# Side-chain replacements in a minibinder against a UPF0033 domain protein

A lysine on one helix of the target stood out in the starting model: binder side chains lay against it, the binder's backbone hydrogen-bonded to it, and an aspartate paired with its charge. Nearby lay three tyrosines, a proline and a leucine. The target was the UPF0033 domain-containing protein from Candidatus Bathyarchaeota archaeon, and the binder was a helical minibinder of 86 residues.

Target sequence: MSIKFEKIGEGHFLLEILGYTCPYPTLYTVKTLSKLSSGDLLEVVTDSRPSCETIPQTVEKKGYKVLGVTQIGKALWKMTIKI

Starting binder sequence: SSMREFMRRFRREWQAAARAGDERRMRRLARRLHRRFARLLAIASTKGLSRRERREYDRFIDLFAEVLIKLSDEEAQRLLALAAQQ

Computed backbone of the complex, before any changes:
């Protein structure tokens, strides 16, 4: 289990959440979004398949925009969220 | 009902602890909230949620996210790691 948050470019951040089941990736994603500024991009990487549905649904309800969801590995998904 | 009453009391106690800057009490309250959620999560993972239970689950998600926002990253990660060990 791990959670890593880092800046990967100007206004561009990565949150990696591995080994957690739903809804914990969603909860930590919402926490992380609260720390970012309008115009920032957050990449969220998770190994939780159900979170690929619940993260977009939750963050869009809160007013953030999901630009895409991509599988990047065997059990690994990346979501891009605009603040 | 008892969930609505729990949530109302929790919000009141949480606000008081946050206003006081009482970090130890905030951590205790966060663990209490998680324990209550864990019972609902166990039901969801074994047999799904009724419509009422789904609404309670959604309200819990919103509240728990608010709590995590007020915790440090270290405290939030510690809380979630304890949850994952169940």
């Amino acid at each position: 289990m791990s959670i890593k948050f880092e800046k990967i470019g100007e206004g561009h951040f990565l949150l990696e959440i591995l080994g957690y089941t739903c809804p914990y990736p969603t909860l930590y994603t919402v926490k992380t979004l609260s720390k970012l500024s309008s115009g920032d991009l957050l990449e969220v990487v998770t190994d939780s398949r159900p979170s690929c549905e619940t993260i977009p649904q939750t963050v869009e309800k809160k007013g953030y925009k999901v630009l895409g969801v991509t599988q990047i590995g065997k059990a690994l998904w990346k979501m891009t969220i605009k603040i | 009902s008892s969930m609505r009453e729990f949530m109302r009391r929790f919000r009141r106690e949480w606000q008081a602890a946050a206003r006081a800057g009482d970090e130890r009490r905030m951590r205790r309250l966060a663990r209490r909230l998680h324990r209550r959620f864990a019972r609902l999560l166990a039901i969801a993972s074994t047999k799904g949620l009724s419509r009422r239970e789904r609404r309670e689950y959604d309200r819990f998600i919103d509240l728990f996210a608010e709590v995590l926002i007020k915790l440090s990253d270290e405290e939030a990660q510690r809380l979630l790691a304890l949850a994952a060990q169940q």

All structures were predicted, and every effect came from comparing computed interfaces, not from measurement. Each variant was made from the best design so far, the incumbent.

1. The first variant combined Leu68Phe in binder helix 3 with Leu80Glu in helix 4. Leu68 had rested against target Leu27 and Lys31, and Leu80 against target Tyr20, Tyr24 and Tyr28. When both replacements were introduced, predicted binding was greatly weakened. Phe68 additionally reached Tyr24 and Tyr28, Glu80 stayed among the tyrosines, and binder helix 2 lost contacts with target Pro23 and Tyr24, although helix 3 gained some. A partly buried carboxylate or crowding by the new ring could have been responsible, but the pair did not separate the two.

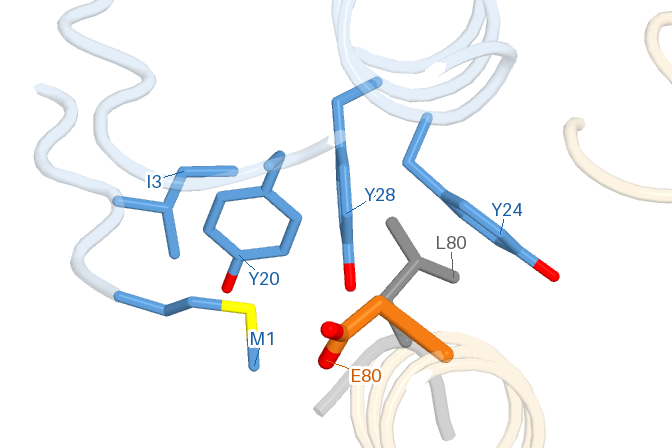
Leu80Glu beside target Tyr20, Tyr24 and Tyr28, with the old side chain in gray, the new one in orange and target residues in blue. The close-ups each come from a single predicted structure, whose polar contacts are dashed; the text goes by what most predictions agree on, which may be fewer bonds.

2. Leu80Lys changed only the binder leucine that lay against those three tyrosines. The predicted verdict was a severely impaired binder, and the starting design remained the incumbent. The variant could not be placed reliably on the target, so its contacts could not be read. Taken with the glutamate variant, it suggested that this aromatic patch was a poor home for a charge of either sign.

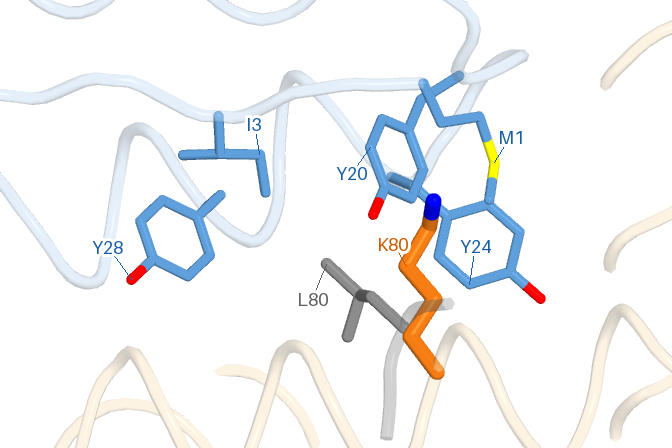
Leu80Lys, laid onto the earlier design's pose, with target Tyr20, Tyr24 and Tyr28.

3. Ile61Met was evaluated in binder helix 3, where the isoleucine had touched target Pro23 and Leu27. This binder was predicted to bind more strongly than the incumbent and took its place. Methionine kept both partners, while a few contacts elsewhere dropped away, including the salt bridge from binder Asp62 to target Lys62. The contacts alone did not explain the gain, though a flexible, unbranched chain may have fitted this nonpolar surface more comfortably.

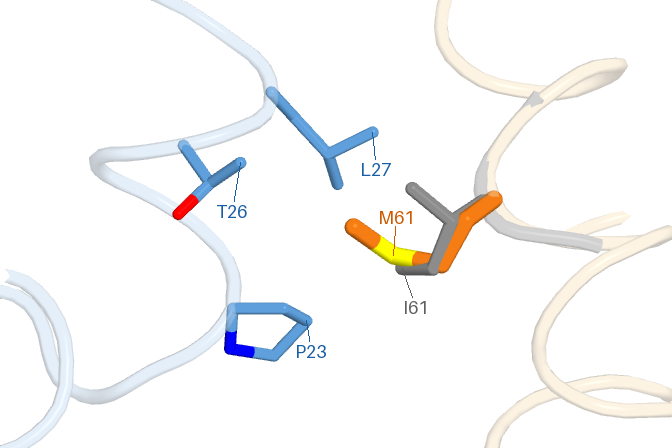
Ile61Met with target Pro23, Thr26 and Leu27.

4. Ala44Asp fell in a binder loop, where the alanine had no persistent contact with the target. Once it was introduced, the design became a tighter binder in the prediction, and Asp44 was carried forward alongside Met61. The aspartate found no lasting partner either. An effect on the loop's conformation or on the binder's overall charge was conceivable, but no direct interaction accounted for the result.

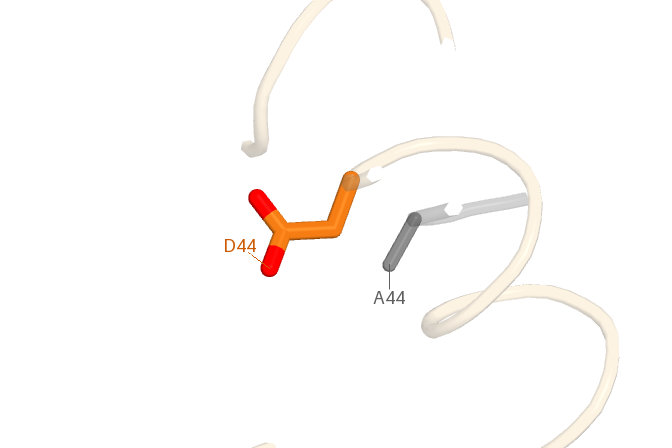
Ala44Asp, with no target residue near enough to be drawn.

5. Asp73Gln altered a residue in binder helix 4 that had hydrogen-bonded to target Tyr28 and formed salt bridges with Lys31 and Lys35. When it was introduced into the incumbent, modelled binding was weakened, so the aspartate stayed. Glutamine only grazed those residues and target Phe5. A neutral amide can hydrogen-bond but cannot balance two neighboring lysines, and the loss of that charge pairing was the likely cost.

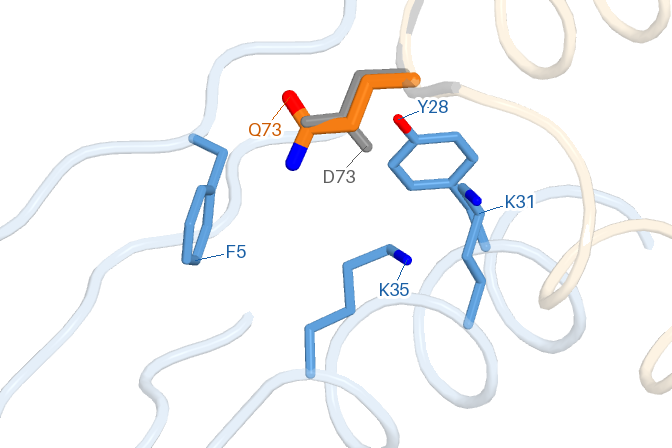
Asp73Gln with target Phe5, Tyr28, Lys31 and Lys35.

6. His34Gln lay in binder helix 2, where the incumbent's histidine just brushed target Tyr24. The computed verdict was an equivalent binder, and the replacement was not kept. Glutamine made the same glancing contact. The histidine had hydrogen-bonded to Tyr24 in the starting model, but by this stage the position seemed to contribute little.

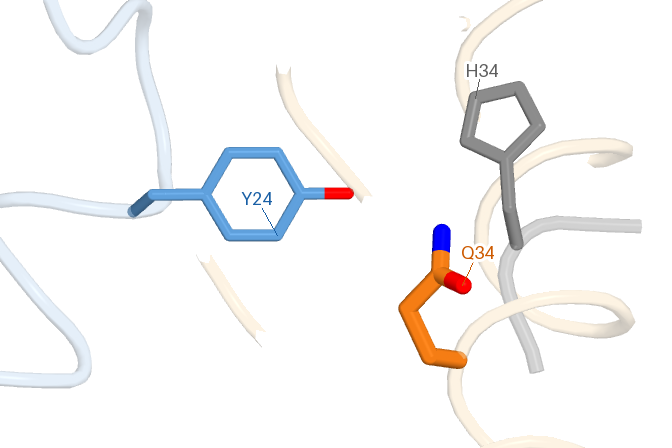
His34Gln beside target Tyr24.

7. Leu80Thr was evaluated next, at the binder leucine that faced target Tyr20, Tyr24 and Tyr28. The variant was expected to bind about as strongly as the incumbent, which was retained. Threonine still met all three rings. Binder Ala76 gained contact with Tyr28, while binder Gln77 lost its hydrogen bond to that tyrosine and Ala84 left target Met1. Since a smaller, somewhat polar residue was tolerated, charge looked the more probable cause of the earlier trouble here.

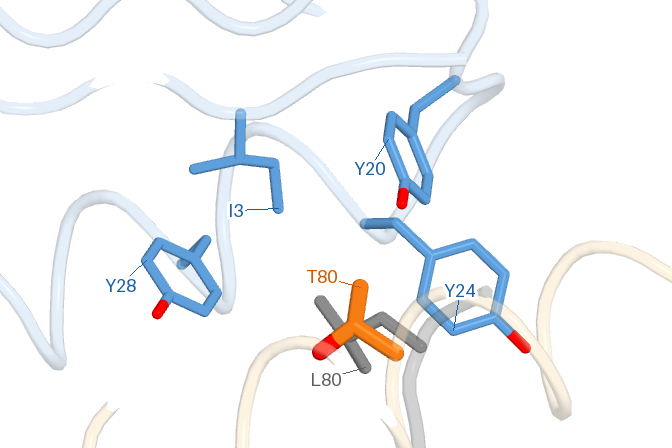
Leu80Thr with target Ile3, Tyr20, Tyr24 and Tyr28.

8. Ala81Pro changed an alanine of binder helix 4 that only skimmed target Met1 and Tyr20. With proline in place, the design became a weaker binder by prediction and was set aside. The same faint contacts remained, so they offered no explanation. Proline lacks the backbone amide hydrogen that a helix relies on, and it may have disturbed the segment presenting binder Gln77 and Leu80.

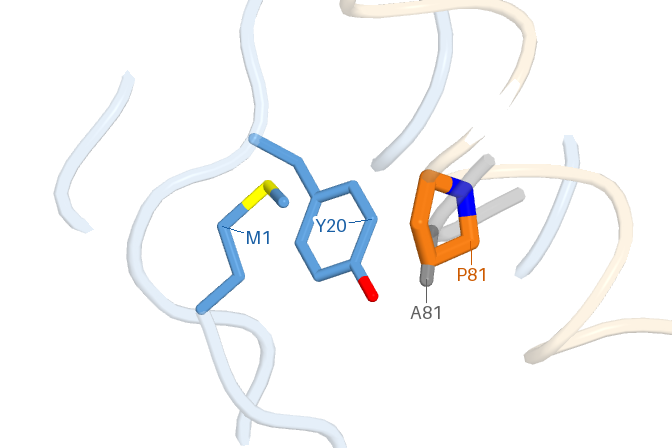
Ala81Pro with target Met1 and Tyr20.

9. Ala76Ser added a hydroxyl to a residue of binder helix 4 that sat against target Lys31. When it was introduced, predicted binding was left essentially unchanged, and the alanine was kept. Serine preserved the packing and added a hydrogen bond to the lysine. That bond perhaps only repaid the cost of stripping water from the hydroxyl, particularly as Lys31 already had polar partners.

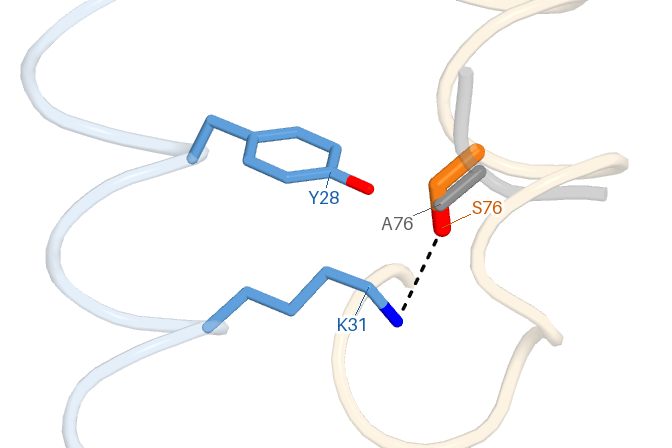
Ala76Ser with target Tyr28 and Lys31.

10. Ala65Trp and Ile69Gln came together, a turn apart on binder helix 3. The alanine had touched target Val30, and the isoleucine target Lys31 and Ser34. The prediction was of a greatly impaired binder, and neither replacement survived. Tryptophan spread across target Val30, Lys31, Ser34 and Lys62, glutamine scarcely reached Lys31, and binder Leu68 lost its packing against that lysine. The large indole may have wedged the helices apart, although the loss of the isoleucine could also have contributed.

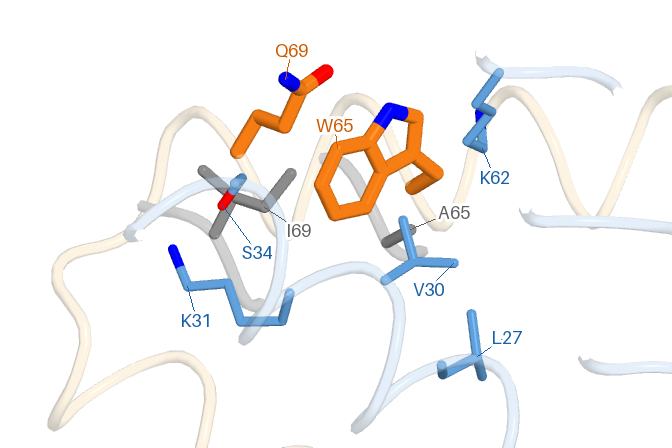
Ala65Trp and Ile69Gln with target Leu27, Val30, Lys31, Ser34 and Lys62.

11. Tyr57Met and Ile69Phe were evaluated as a pair, also in binder helix 3. Tyr57 had made marginal contact with target Pro23, while Ile69 lay against target Lys31 and Ser34. This binder was modelled as binding more weakly than the incumbent and was dropped. Met57 had no consistent partner, and Phe69 kept only Ser34. Binder Asp58 gained a salt bridge to target Lys61, but Leu68 again lost its packing on Lys31. Poorer enclosure of that lysine was a plausible cause, though neither replacement was tested alone.

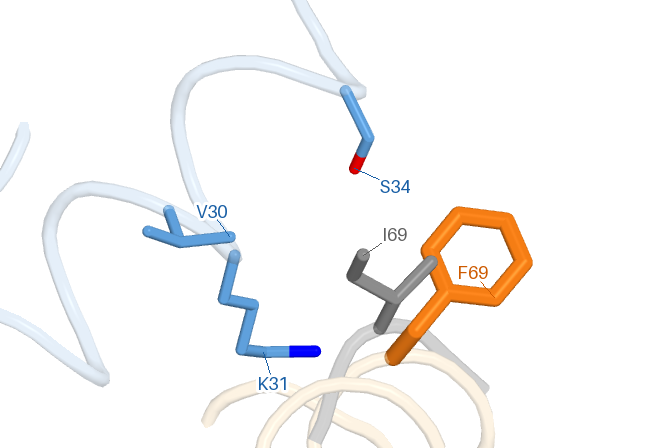
Ile69Phe with target Val30, Lys31 and Ser34.

12. Phe64Ala removed a ring from binder helix 3 that had leaned on target Tyr24 and Leu27. After the replacement, the design was computed to be neither a tighter nor a weaker binder, and the incumbent stood. Alanine still touched Leu27, binder Phe37 now reached it too, and the salt bridge from Asp58 to target Lys61 appeared again. These adjustments may have made up for the missing ring.

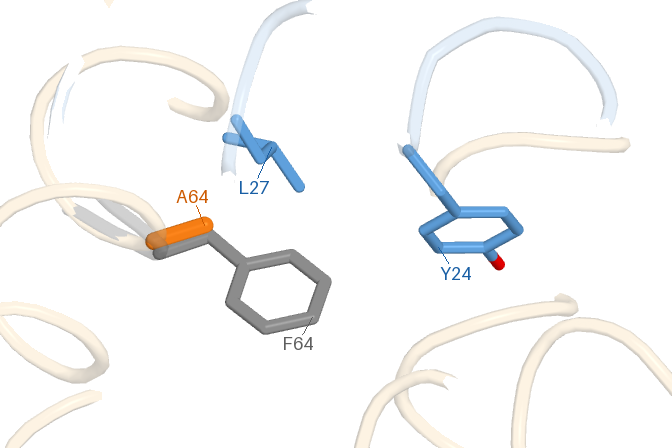
Phe64Ala with target Tyr24 and Leu27.

13. Leu71Met sat in the loop between binder helices 3 and 4, where the leucine had made a backbone hydrogen bond to target Lys31. When methionine was introduced, expected binding stayed much the same, and it was not adopted. The hydrogen bond persisted, and binder Asp58 again paired with target Lys61. An interaction made through the main chain would reasonably be indifferent to such a conservative exchange.

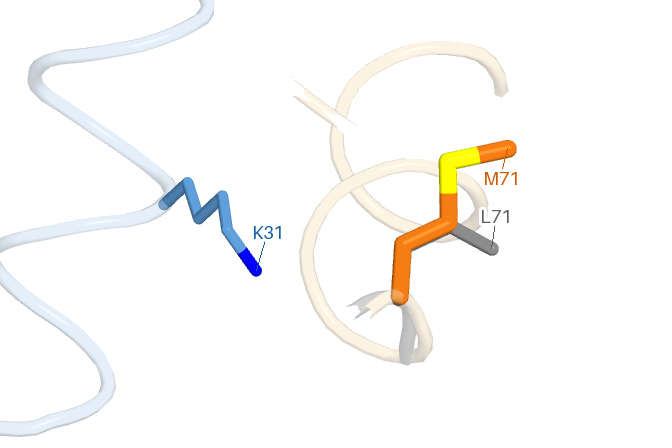
Leu71Met beside target Lys31.

14. Leu80Ile and Ala83Leu were combined in binder helix 4, where Leu80 had contacted the three target tyrosines and Ala83 only Tyr24. The predicted verdict was an improved binder, which became the incumbent. Ile80 lay against target Ile3, Tyr20 and Tyr24, and Leu83 against Tyr24. Farther off, binder Asp44 now met target Cys22 and Pro50, and binder Ser45 hydrogen-bonded to target Glu53. Fuller nonpolar cover of Tyr24 and the engagement of the loop may both have helped, but the credit belonged to the pair.

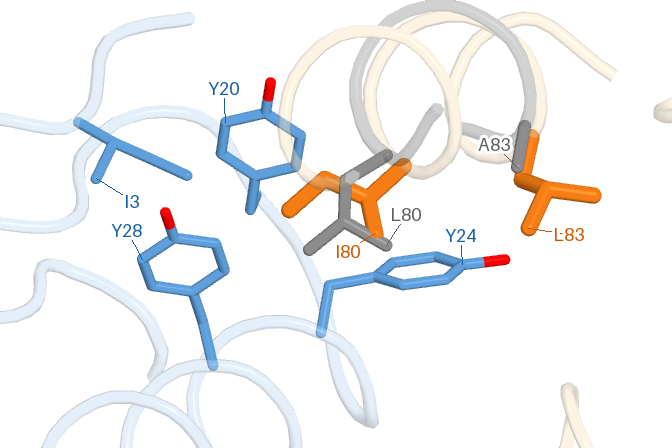
Leu80Ile and Ala83Leu with target Ile3, Tyr20, Tyr24 and Tyr28.

15. Ile69Lys and Ile80Val were evaluated together. Binder Ile69 had touched target Lys31 and Ser34, and Ile80 target Ile3, Tyr20 and Tyr24. The variant was predicted to bind about as well as the incumbent and was not carried forward. Lys69 lay along target Val30 and Ser34, close to the like charge of Lys62, while Val80 kept both tyrosines but gave up Ile3. Unless opposing effects cancelled, position 69 could accept a flexible, charged chain, and position 80 again tolerated a smaller neutral one.

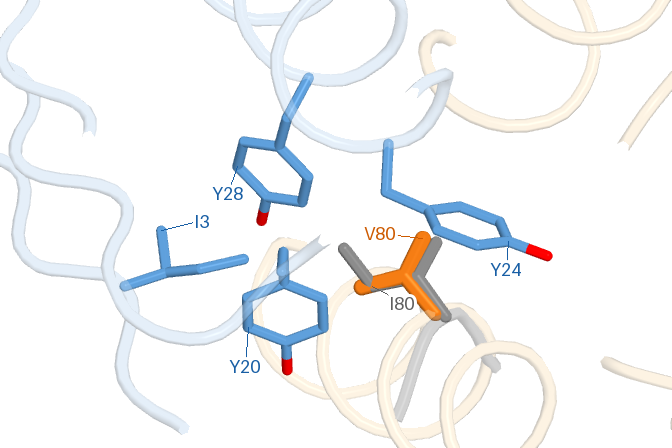
Ile80Val with target Ile3, Tyr20, Tyr24 and Tyr28.

16. Asp58Glu lengthened an acidic side chain of binder helix 3 that lay against target Lys61 and formed a salt bridge with it. Once it was introduced, modelled binding became neither tighter nor weaker, and the aspartate remained. Glutamate kept both interactions. Target Glu53 traded hydrogen bonds with binder Ser45 and Thr46 for a salt bridge with binder Lys47. The flexible Lys61 could apparently meet a carboxylate at either length.

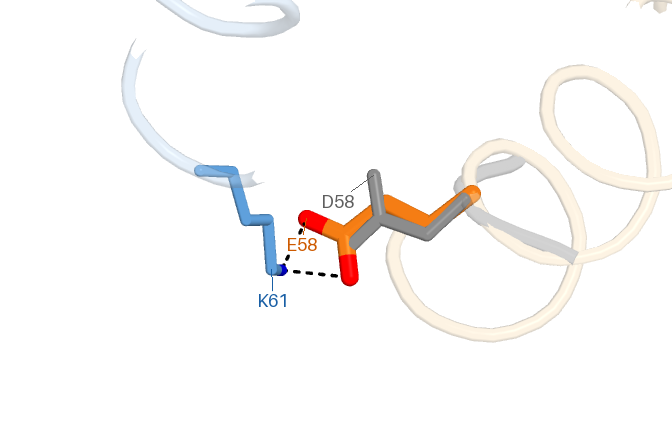
Asp58Glu beside target Lys61.

17. Ala81Phe placed a ring in binder helix 4, where the alanine had been only just within reach of target Met1 and Tyr20. The computation returned an equivalent binder, and the incumbent was kept. Phenylalanine settled against Met1, but a contact with the probably mobile end of the target chain may have been worth little. Tolerance of this much bulk also supported a backbone explanation for the proline result.

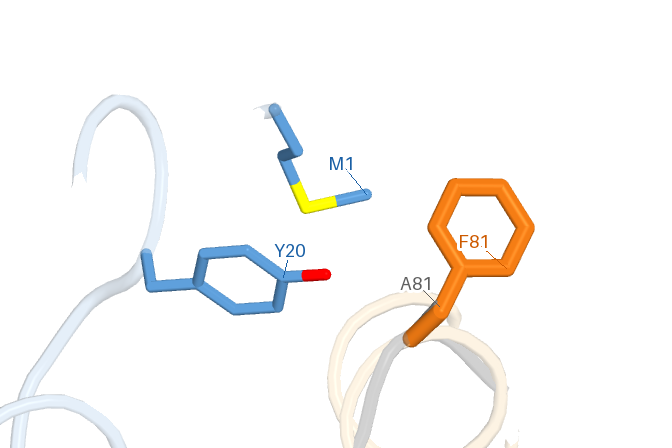
Ala81Phe with target Met1 and Tyr20.

The best design overall was variant 14, which carried Ile61Met, Ala44Asp, Leu80Ile and Ala83Leu. Its interface was modelled with confidence, and it was predicted to bind far better than the starting design.

Final binder sequence: SSMREFMRRFRREWQAAARAGDERRMRRLARRLHRRFARLLAIDSTKGLSRRERREYDRFMDLFAEVLIKLSDEEAQRLIALLAQQ

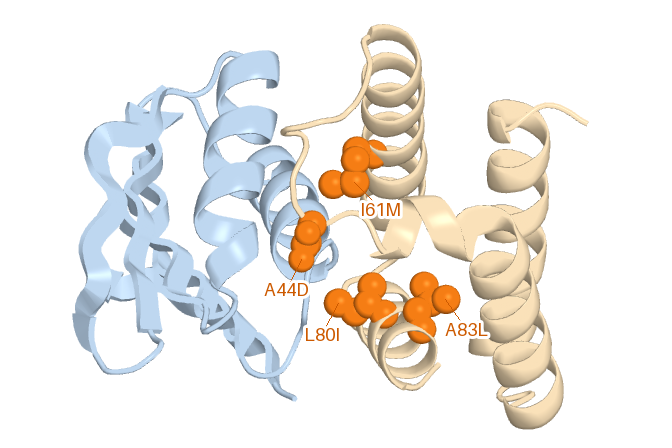
The whole final complex, with the target in pale blue, the binder in pale orange and the side chains that differ from the start as orange spheres.

The predictions favored a binder that enclosed target Lys31. Binder Leu68, Ile69 and Ala76 supplied the packing, backbone hydrogen bonds came from positions 68 and 71, and Asp73 bridged to both Lys31 and Lys35. A negative charge was preferred at 73, whereas an extra hydrogen bond from 76 added nothing evident.

Over the target's nonpolar surface, the models favored uncharged side chains: methionine at binder position 61 against Pro23, Thr26 and Leu27, and isoleucine at 80 together with leucine at 83 against Tyr24 and its neighbors. Threonine, and valine in a paired variant, were tolerated at 80, and position 64 did not need a ring. At the polar rim, either acid served at 58 opposite target Lys61, and aspartate was preferred to alanine at 44, in the loop that came to meet target Cys22, Pro50, Glu53 and Gln57.

The predictions argued against a charge at binder position 80, a neutral amide at 73 and proline at 81. They also cautioned against large aromatic residues at 65, 68 and 69, though less firmly, because each was tried only alongside a second replacement.